Mutating a minibinder against a Bacteroidota acyltransferase

Target, an acyltransferase from Bacteroidota: MSRLVKAFIRWLTRNILKIRLGTDSYLSIPYVSVTGGSYIELGERSTIGKMAWLSAINSYKDQHFTPCIKIGADVTIGNYFCLTAIDNVSIANGCLISEHVYISDHGHGTDPNGGPPVSQPLYSKGSVYIGENTFLGYRVSILPGVHLGRNCVVGAHSVVTHSFPDYCVVAGVPARLLKQYNPQTQTWHNAAIRA

Starting binder: MIVEPKDEEDLKAFFRVFLEVRAAGADRFSHEALARMAVERLMARGVSEDDARMLGDGYLIMKESGYDFSEIERFVNS

Folding the sequences together gives this model.
């Protein structure tokens, strides 16, 4: 991609989409949707692939929110990334995020007595945080309220429904701990096998 | 208008094409037609077909957003 194209796409991202771009960062076009760009930051040298769906939702029906999506420096994100927020989603420095990853900090109400889900209010089920240098594999889903520590690995096709501390390798639907690195002893510890 | 310093010359060159197309087409043409005119001018200046199409798509996004072109004019002439 030529210097001219990159210059224009960065300009368009800052001035039309209103995203705060760090030096040498890049949001690819085409994208599926970008809304609430003024609530989004993409740190230095970070890139997002094509067909992204980025949504920082500041209003829904009568509700009002102040969302924050903060992506740190040196983050590489593949194509078809989907990230939606009403509260807070943070991805720390150095993360590698594969294609087709989904992250959200909220849901619709699902009260059986509240009518169709689209008619029920949005609510945050908890902020999402992805720690430094964490790798999210192909088609990983990170559900609301999940905090992942630094240097985690999430296996392809996993659905992460709860938090894991630093240095965890997790996988599955729902994701479970497979092993964890102890940096003090410099050893790996395998999780117990469950039925 | 937010412009990264290293992009300034390239961006000015690009926006000059848009201003030329706008002046030549005025309000006679749709945004899509103006984007195609910009693509043709970029290719005539040696921009590859793939890059010119991508810039044309970006031009259409910018036009349909309603962005204030007076800021672009001031930037190009600065």
């Amino acid at each position: 991609m030529s210097r001219l194209v990159k210059a224009f796409i960065r300009w368009l991202t800052r001035n039309i989409l209103k995203i705060r771009l760090g030096t040498d960062s890049y949001l690819s076009i085409p994208y599926v949707s970008v809304t609430g760009g003024s609530y989004i930051e993409l740190g230095e040298r970070s890139t997002i692939g094509k067909m992204a769906w980025l949504s920082a939702i500041n209003s829904y029906k009568d509700q009002h929110f102040t969302p924050c999506i903060k992506i740190g420096a040196d983050v590489t994100i593949g194509n078809y990334f989907c990230l939606t927020a009403i509260d807070n989603v943070s991805i720390a420095n150095g993360c590698l995020i594969s294609e087709h990853v989904y992250i959200s900090d909220h849901g619709h109400g699902t009260d059986p007595n509240g009518g169709p889900p689209v008619s029920q209010p949005l609510y945050s089920k908890g902020s999402v945080y992805i720690g430094e240098n964490t790798f999210l594999g192909y088609r990983v889903s990170i559900l609301p309220g999940v905090h992942l520590g630094r240097n985690c690995v999430v296996g392809a096709h996993s659905v992460v429904t709860h938090s894991f501390p630093d240095y965890c390798v997790v996988a599955g639907v729902p994701a479970r701990l497979l092993k964890q690195y102890n940096p003090q002893t410099q050893t790996w510890h395998n999780a117990a096998i469950r039925a | 208008m937010i412009v990264e310093p290293k992009d300034e010359e390239d961006l000015k060159a690009f926006f000059r094409v848009f201003l030329e197309v706008r002046a030549a087409g005025a309000d006679r043409f749709s945004h899509e037609a103006l984007a195609r005119m910009a693509v043709e001018r970029l290719m005539a200046r040696g921009v590859s077909e793939d890059d010119a199409r991508m810039l044309g798509d970006g031009y259409l996004i910018m036009k349909e957003s309603g962005y204030d072109f007076s800021e672009i004019e001031r930037f190009v002439n600065s």

Every structure and outcome here is a computed prediction, untested by experiment.

The starting binder is the first working design. Its Glu4 forms salt bridges with target Arg10 and Arg14, Phe14 rests against target Leu4 and Phe8, and Asp51 hydrogen-bonds to target Ser2. Does mutating glutamate 4 to arginine, phenylalanine 14 to asparagine and aspartate 51 to phenylalanine leave binding intact?

Prediction: No, modelled binding is severely impaired, and the mutant is dropped. No reliable pose emerges, but charge repulsion and lost hydrophobic contact are plausible causes.

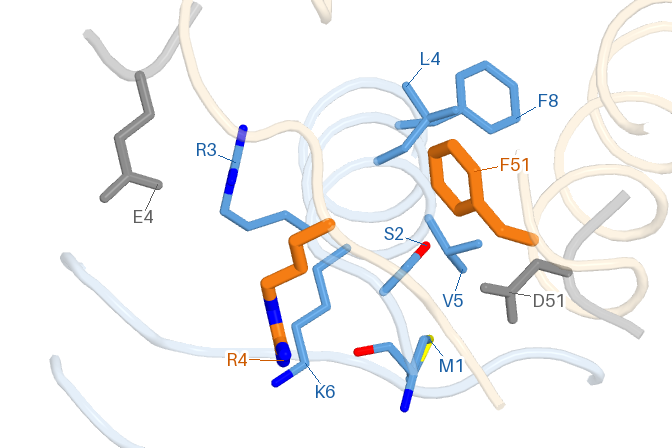
Glutamate 4 to arginine and aspartate 51 to phenylalanine, overlaid on the earlier pose, with old side chains gray, new ones orange and target residues, including Ser2 and Val5, blue. In every panel, a dashed line is a polar contact in that particular model; some don't hold up in repeat predictions, and the text doesn't count them.

Binder Ile2 touches target Arg14, Asp7 pairs with target Arg10, and Phe15 meets target Phe8 and Trp11. If isoleucine 2 to glutamine, aspartate 7 to tryptophan and phenylalanine 15 to valine were the only differences, would binding remain the same?

Prediction: No, it is expected to fall sharply, so none is kept. The binder cannot be placed with confidence, perhaps because a salt bridge and aromatic packing go together.

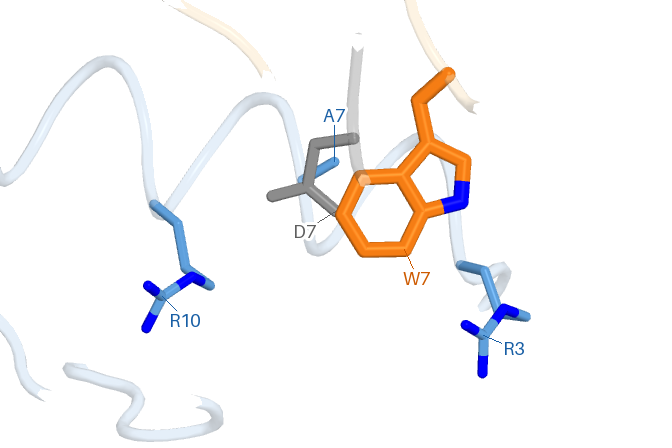
Aspartate 7 to tryptophan, with target Arg3, Ala7 and Arg10.

Unlike Glu4 and Phe14, binder Phe18 has no consistent target contact. Is mutating glutamate 4 to tyrosine, phenylalanine 14 to tyrosine and phenylalanine 18 to glutamine a gain, a loss or neutral?

Prediction: A large loss, with no dependable pose, so the working design stands. Removing the acid while making helix 1 more polar may be responsible.

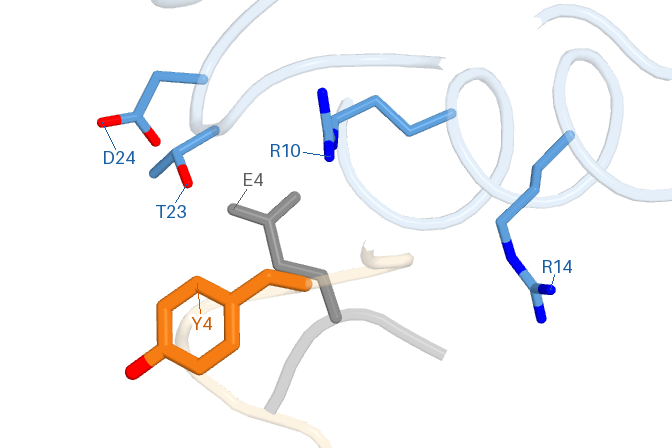
Glutamate 4 to tyrosine, with target Arg10, Arg14 and Asp24.

Binder Asp57, in helix 3, has no lasting partner on the target. How does aspartate 57 to leucine affect the bound state?

Prediction: The modelled complex is stabilised, and this mutant becomes the working design. Leu57 lies against target Ile29 and Pro30, and binder Ile61 now reaches that isoleucine too. This nonpolar loop patch probably suits a hydrocarbon side chain better than a carboxylate, which is costly to pull out of water.

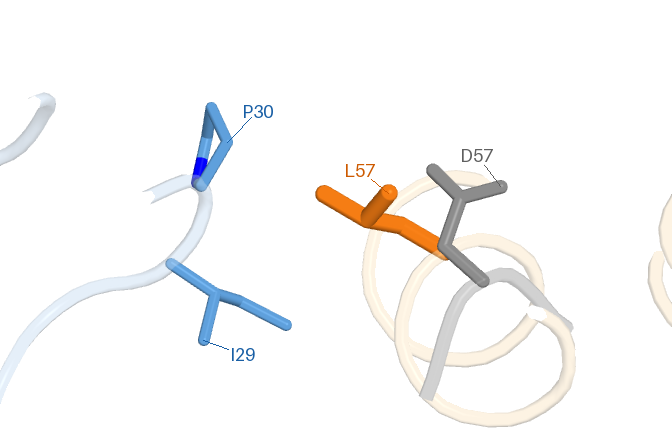
Aspartate 57 to leucine, with target Ile29 and Pro30.

Binder Glu4 bridges target Arg10 and Arg14, Asp51 contacts target Ser2 and Val5, and Leu55 covers target Leu4, Val5 and Phe8. Would glutamate 4 to aspartate, aspartate 51 to serine and leucine 55 to isoleucine disrupt binding?

Prediction: No, computed binding improves, and all three carry forward. Asp4 keeps only target Arg14, Ser51 just grazes its partners, and Ile55 retains target Val5 and Phe8. Binder Lys6 and Asp7 also lose salt bridges, so the contacts do not explain the gain.

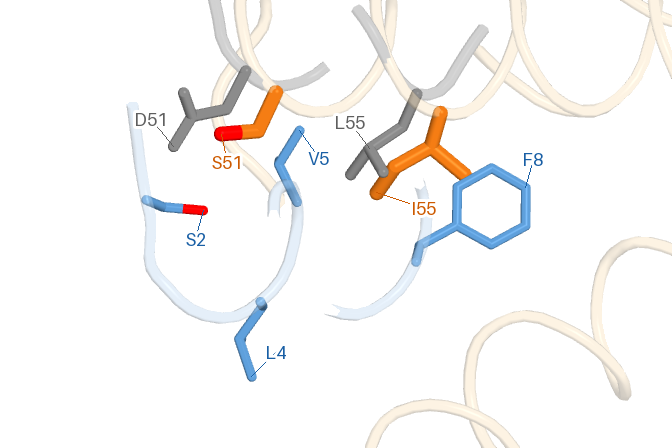
Leucine 55 to isoleucine and aspartate 51 to serine, with target Ser2, Leu4, Val5 and Phe8.

Binder Phe15 and Ile72 touch target Trp11, while Ile61 meets target Leu12, Ile29 and Tyr31. If the working design acquires phenylalanine 15 to methionine, isoleucine 61 to leucine and isoleucine 72 to proline, which way does binding move?

Prediction: Most likely far downward, without a credible pose, and the mutant is set aside. Proline may break helix 4, though its effect is not isolated.

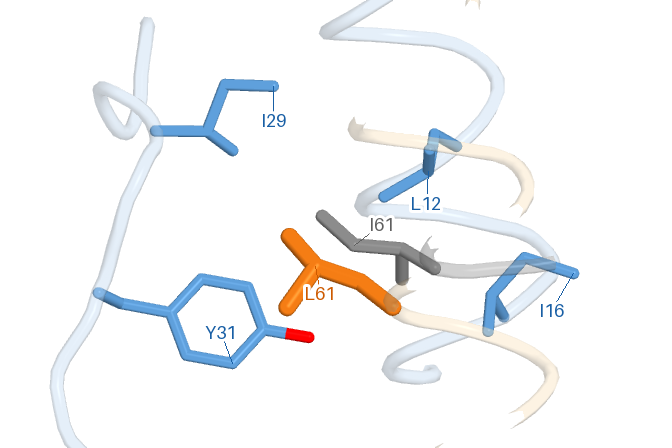
Isoleucine 61 to leucine, overlaid on the earlier pose, with target Leu12, Ile29 and Tyr31.

Binder Ile2 leans on target Arg14, Asp10 pairs with target Arg3, and Ile55 contacts target Val5 and Phe8. Do isoleucine 2 to lysine, aspartate 10 to alanine and isoleucine 55 to phenylalanine leave binding intact?

Prediction: No, modelled binding suffers greatly, and none is kept. Phe55 has the same partners, but Lys2 retains only its backbone hydrogen bond to target Asn15, and Ala10 loses the salt bridge. A more positive binder probably suits this arginine-rich helix poorly.

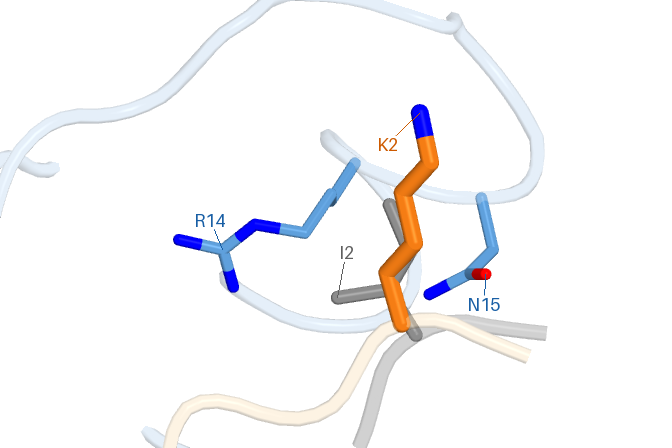
Isoleucine 2 to lysine, with target Arg14 and Asn15.

In binder helix 3, Ser51 skims target Ser2 and Val5, Met54 touches target Val5 and Ile29, and Met62 spans target Phe8, Trp11 and Ile16. With only serine 51 to tryptophan, methionine 54 to leucine and methionine 62 to valine, would binding stay the same?

Prediction: No, it is expected to decrease, so the working design stays. Trp51 meets target Leu4 and Val5, but Leu54 loses target Ile29, Val62 loses target Ile16, and binder Ile55 disengages. The branched replacements may lack methionine's reach.

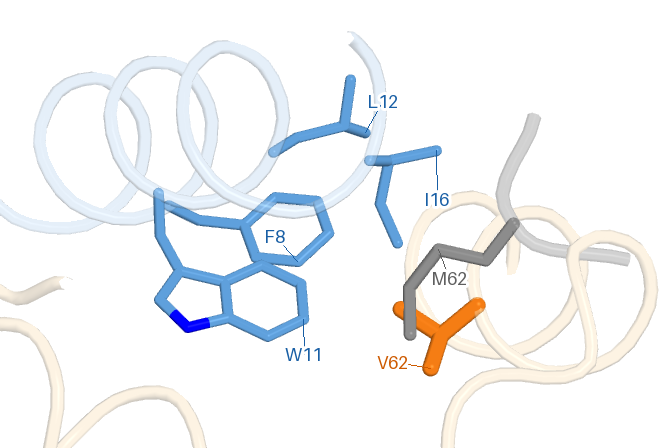
Methionine 62 to valine, with target Phe8, Trp11 and Ile16.

Binder Asp4 pairs with target Arg14, Phe14 contacts target Leu4 and Phe8, and Ser51 brushes target Ser2 and Val5. Do aspartate 4 to glutamate, phenylalanine 14 to leucine and serine 51 to aspartate amount to a gain, a loss or neither?

Prediction: A gain, giving the new working design. Glu4 regains target Arg10, presumably through its extra length, Asp51 again hydrogen-bonds to target Ser2, and Leu14 keeps both partners. Binder Lys6 also recovers its salt bridge with target Asp24. The restored polar contacts may help, but the reverse mutations at 4 and 51 also accompanied a gain, so credit is uncertain.

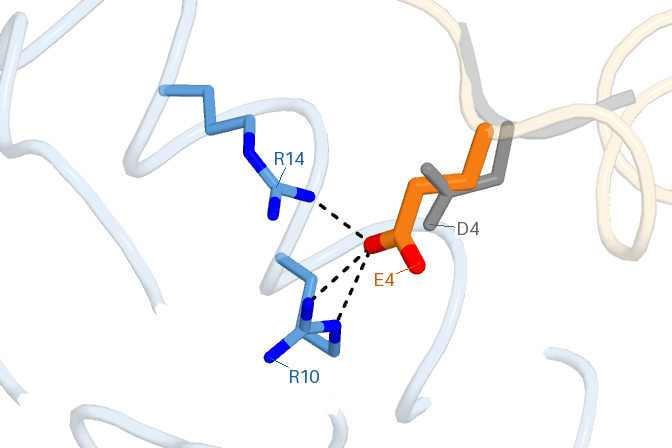
Aspartate 4 to glutamate, with target Arg10 and Arg14.

Binder Lys6 pairs with target Asp24, Leu11 sits among target Ala7, Phe8 and Trp11, and Tyr59 grazes target Phe8. How do lysine 6 to tryptophan, leucine 11 to methionine and tyrosine 59 to tryptophan affect the bound state?

Prediction: The modelled complex is destabilised, and the mutant is dropped. Met11 and Trp59 keep the old contacts, while Trp6 trades the salt bridge for packing and a backbone hydrogen bond with target Arg3. Binder Glu4 loses target Arg10, so disturbed charge pairing may outweigh a new bridge from Asp7 to target Arg3.

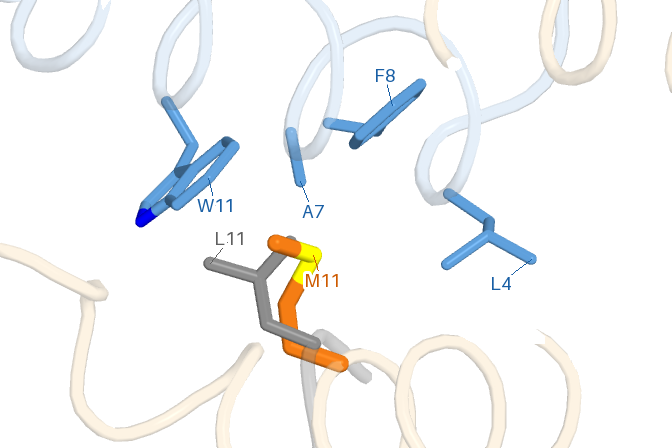
Leucine 11 to methionine, with target Ala7, Phe8 and Trp11.

Binder Met1 touches target Trp11, Asp10 bridges to target Arg3, and Phe18 now rests on target Phe8. Would methionine 1 to isoleucine, aspartate 10 to threonine and phenylalanine 18 to glutamine disrupt binding?

Prediction: Yes, computed binding weakens, and none carries forward. Ile1 keeps its partner, but Thr10 touches target Leu4 instead and Gln18 scarcely reaches target Phe8. The missing charge and ring are the likely costs.

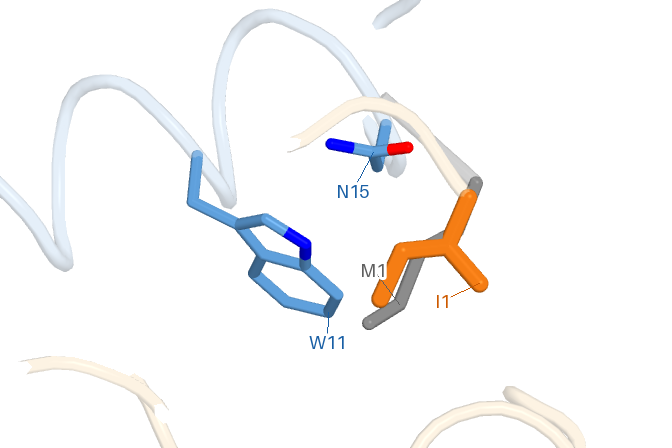
Methionine 1 to isoleucine, with target Trp11 and Asn15.

Binder Met1, Phe15 and Tyr67 all contact target Trp11. Given methionine 1 to histidine, phenylalanine 15 to lysine and tyrosine 67 to leucine, which way would binding move?

Prediction: Steeply downward, most likely, leaving the working design unchanged. Leu67 holds target Trp11 and Ile16, but His1 and Lys15 find no stable partner, and binder Ile2 loses its contacts. Polar side chains probably cover the tryptophan poorly.

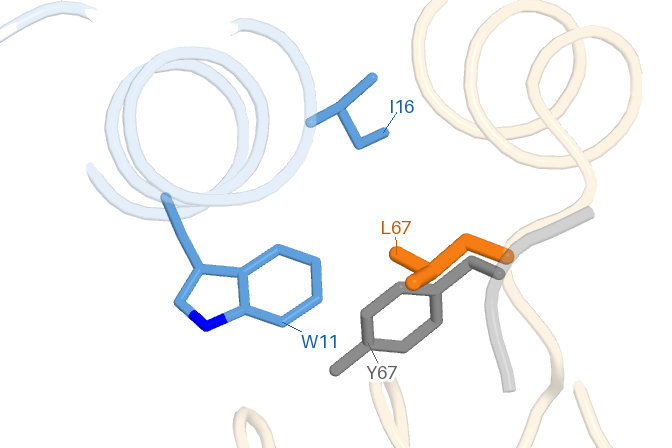
Tyrosine 67 to leucine, with target Trp11 and Ile16.

Binder Phe18 meets target Phe8, Leu57 covers target Ile29 and Pro30, and Ile61 touches target Leu12, Ile29 and Tyr31. Do phenylalanine 18 to histidine, leucine 57 to phenylalanine and isoleucine 61 to valine leave binding intact?

Prediction: No, modelled binding is much weaker, and the mutant is discarded. His18 disengages, Phe57 keeps only target Ile29, and Val61 only target Leu12. This suggests the loop patch depends on shape and reach as well as hydrophobicity.

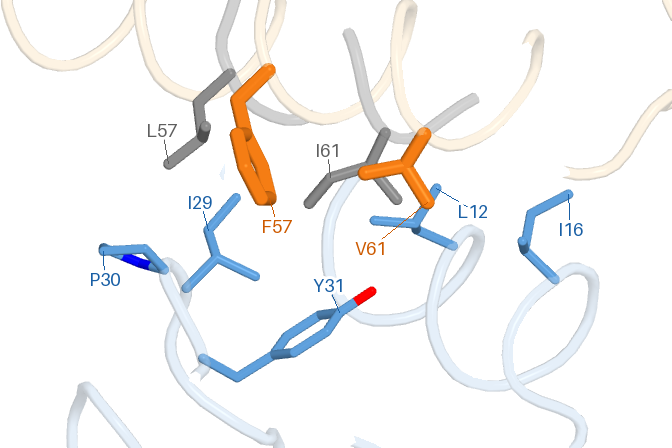
Isoleucine 61 to valine and leucine 57 to phenylalanine, with target Leu12, Ile29, Pro30 and Tyr31.

Binder Ile2 and Glu4 both hold target Arg14, while Gly58 lightly contacts target Phe8, Leu12 and Ile29. If isoleucine 2 to asparagine, glutamate 4 to serine and glycine 58 to asparagine were the only differences, would binding hold steady?

Prediction: No, a large decrease is expected, so none is kept. The binder shifts, with Asn2 hydrogen-bonding to the backbone of target Leu21, Ser4 unengaged and Asn58 against target Phe8. Lost salt bridges and crowding at position 58 could both contribute.

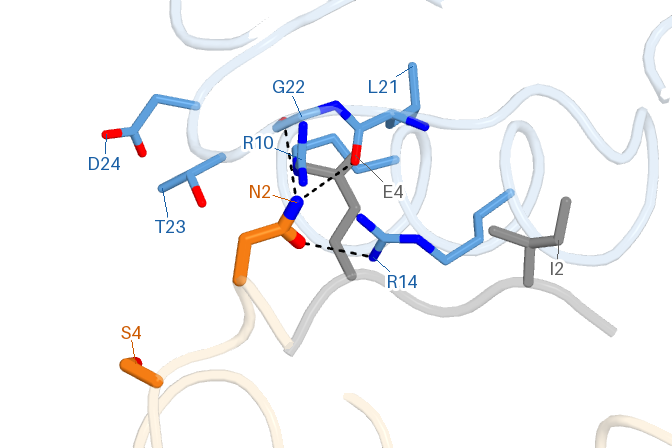
Isoleucine 2 to asparagine and glutamate 4 to serine, with the old binder overlaid on the new pose beside target Arg10, Arg14 and Leu21.

Binder Met1 lies on target Trp11, and Phe18 and Ile55 share target Phe8. Is mutating methionine 1 to glycine, phenylalanine 18 to tryptophan and isoleucine 55 to phenylalanine a gain, a loss or neutral?

Prediction: A large loss, so the working design stands. Both larger residues keep their partners, but Gly1 loses contact, Ile2 loses target Asn15 and Glu4 loses target Arg10. The binder's N-terminal loop seems to loosen, and the added bulk may also fit poorly.

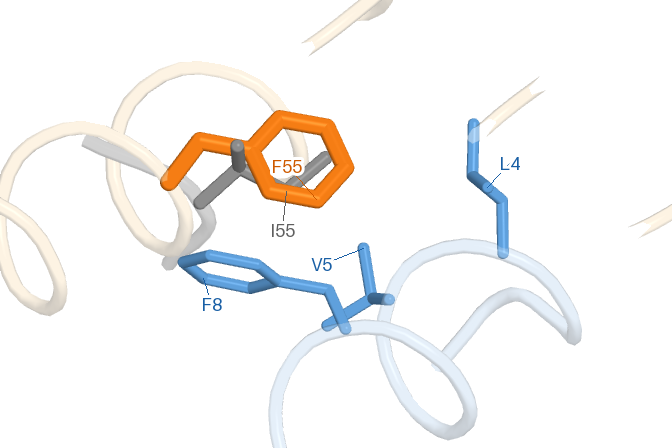
Isoleucine 55 to phenylalanine, with target Leu4, Val5 and Phe8.

Binder Tyr67, in a loop, lies against target Trp11 and Ile16. How does tyrosine 67 to phenylalanine affect the bound state?

Prediction: The modelled complex is strongly destabilised, so tyrosine stays. The pose moves, and binder Phe67, Met1 and Ile2 all lose their hold. The contacts do not explain why removing a hydroxyl costs so much, especially as Leu67 kept its partners without one.

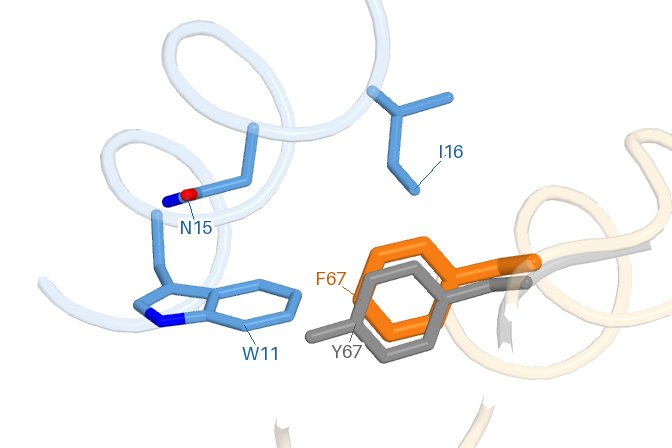
Tyrosine 67 to phenylalanine, with target Trp11, Asn15 and Ile16.

The best design, predicted to bind far better than the start, carries phenylalanine 14 to leucine, leucine 55 to isoleucine and aspartate 57 to leucine: MIVEPKDEEDLKALFRVFLEVRAAGADRFSHEALARMAVERLMARGVSEDDARMIGLGYLIMKESGYDFSEIERFVNS

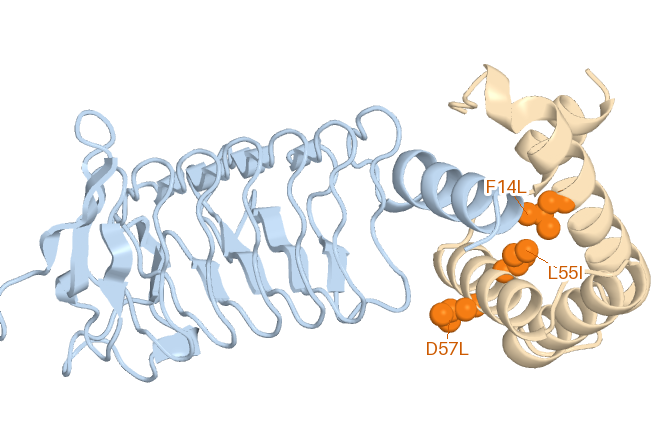
The final complex, with the target pale blue, the binder pale orange and side chains that differ from the start as orange spheres.

The predictions favor a hydrophobic binder face, with Met1, Leu11, Leu14, Phe15, Phe18, Ile55 and Met62 covering target Leu4, Phe8 and Trp11. Binder Met54, Leu57 and Ile61 extend it to the target loop around Ile29. At the rim, they favor binder acids at 4 and 10 facing target arginines, Lys6 facing target Asp24 and, less clearly, Asp51 beside target Ser2.

Only the binder's Leu57 and Tyr67 are supported by single mutations. The combined mutants argue more tentatively against polar residues in the hydrophobic face, positive charge near the target arginines, shorter side chains at binder positions 54, 61 and 62, extra bulk at 55 or 58, and proline in helix 4.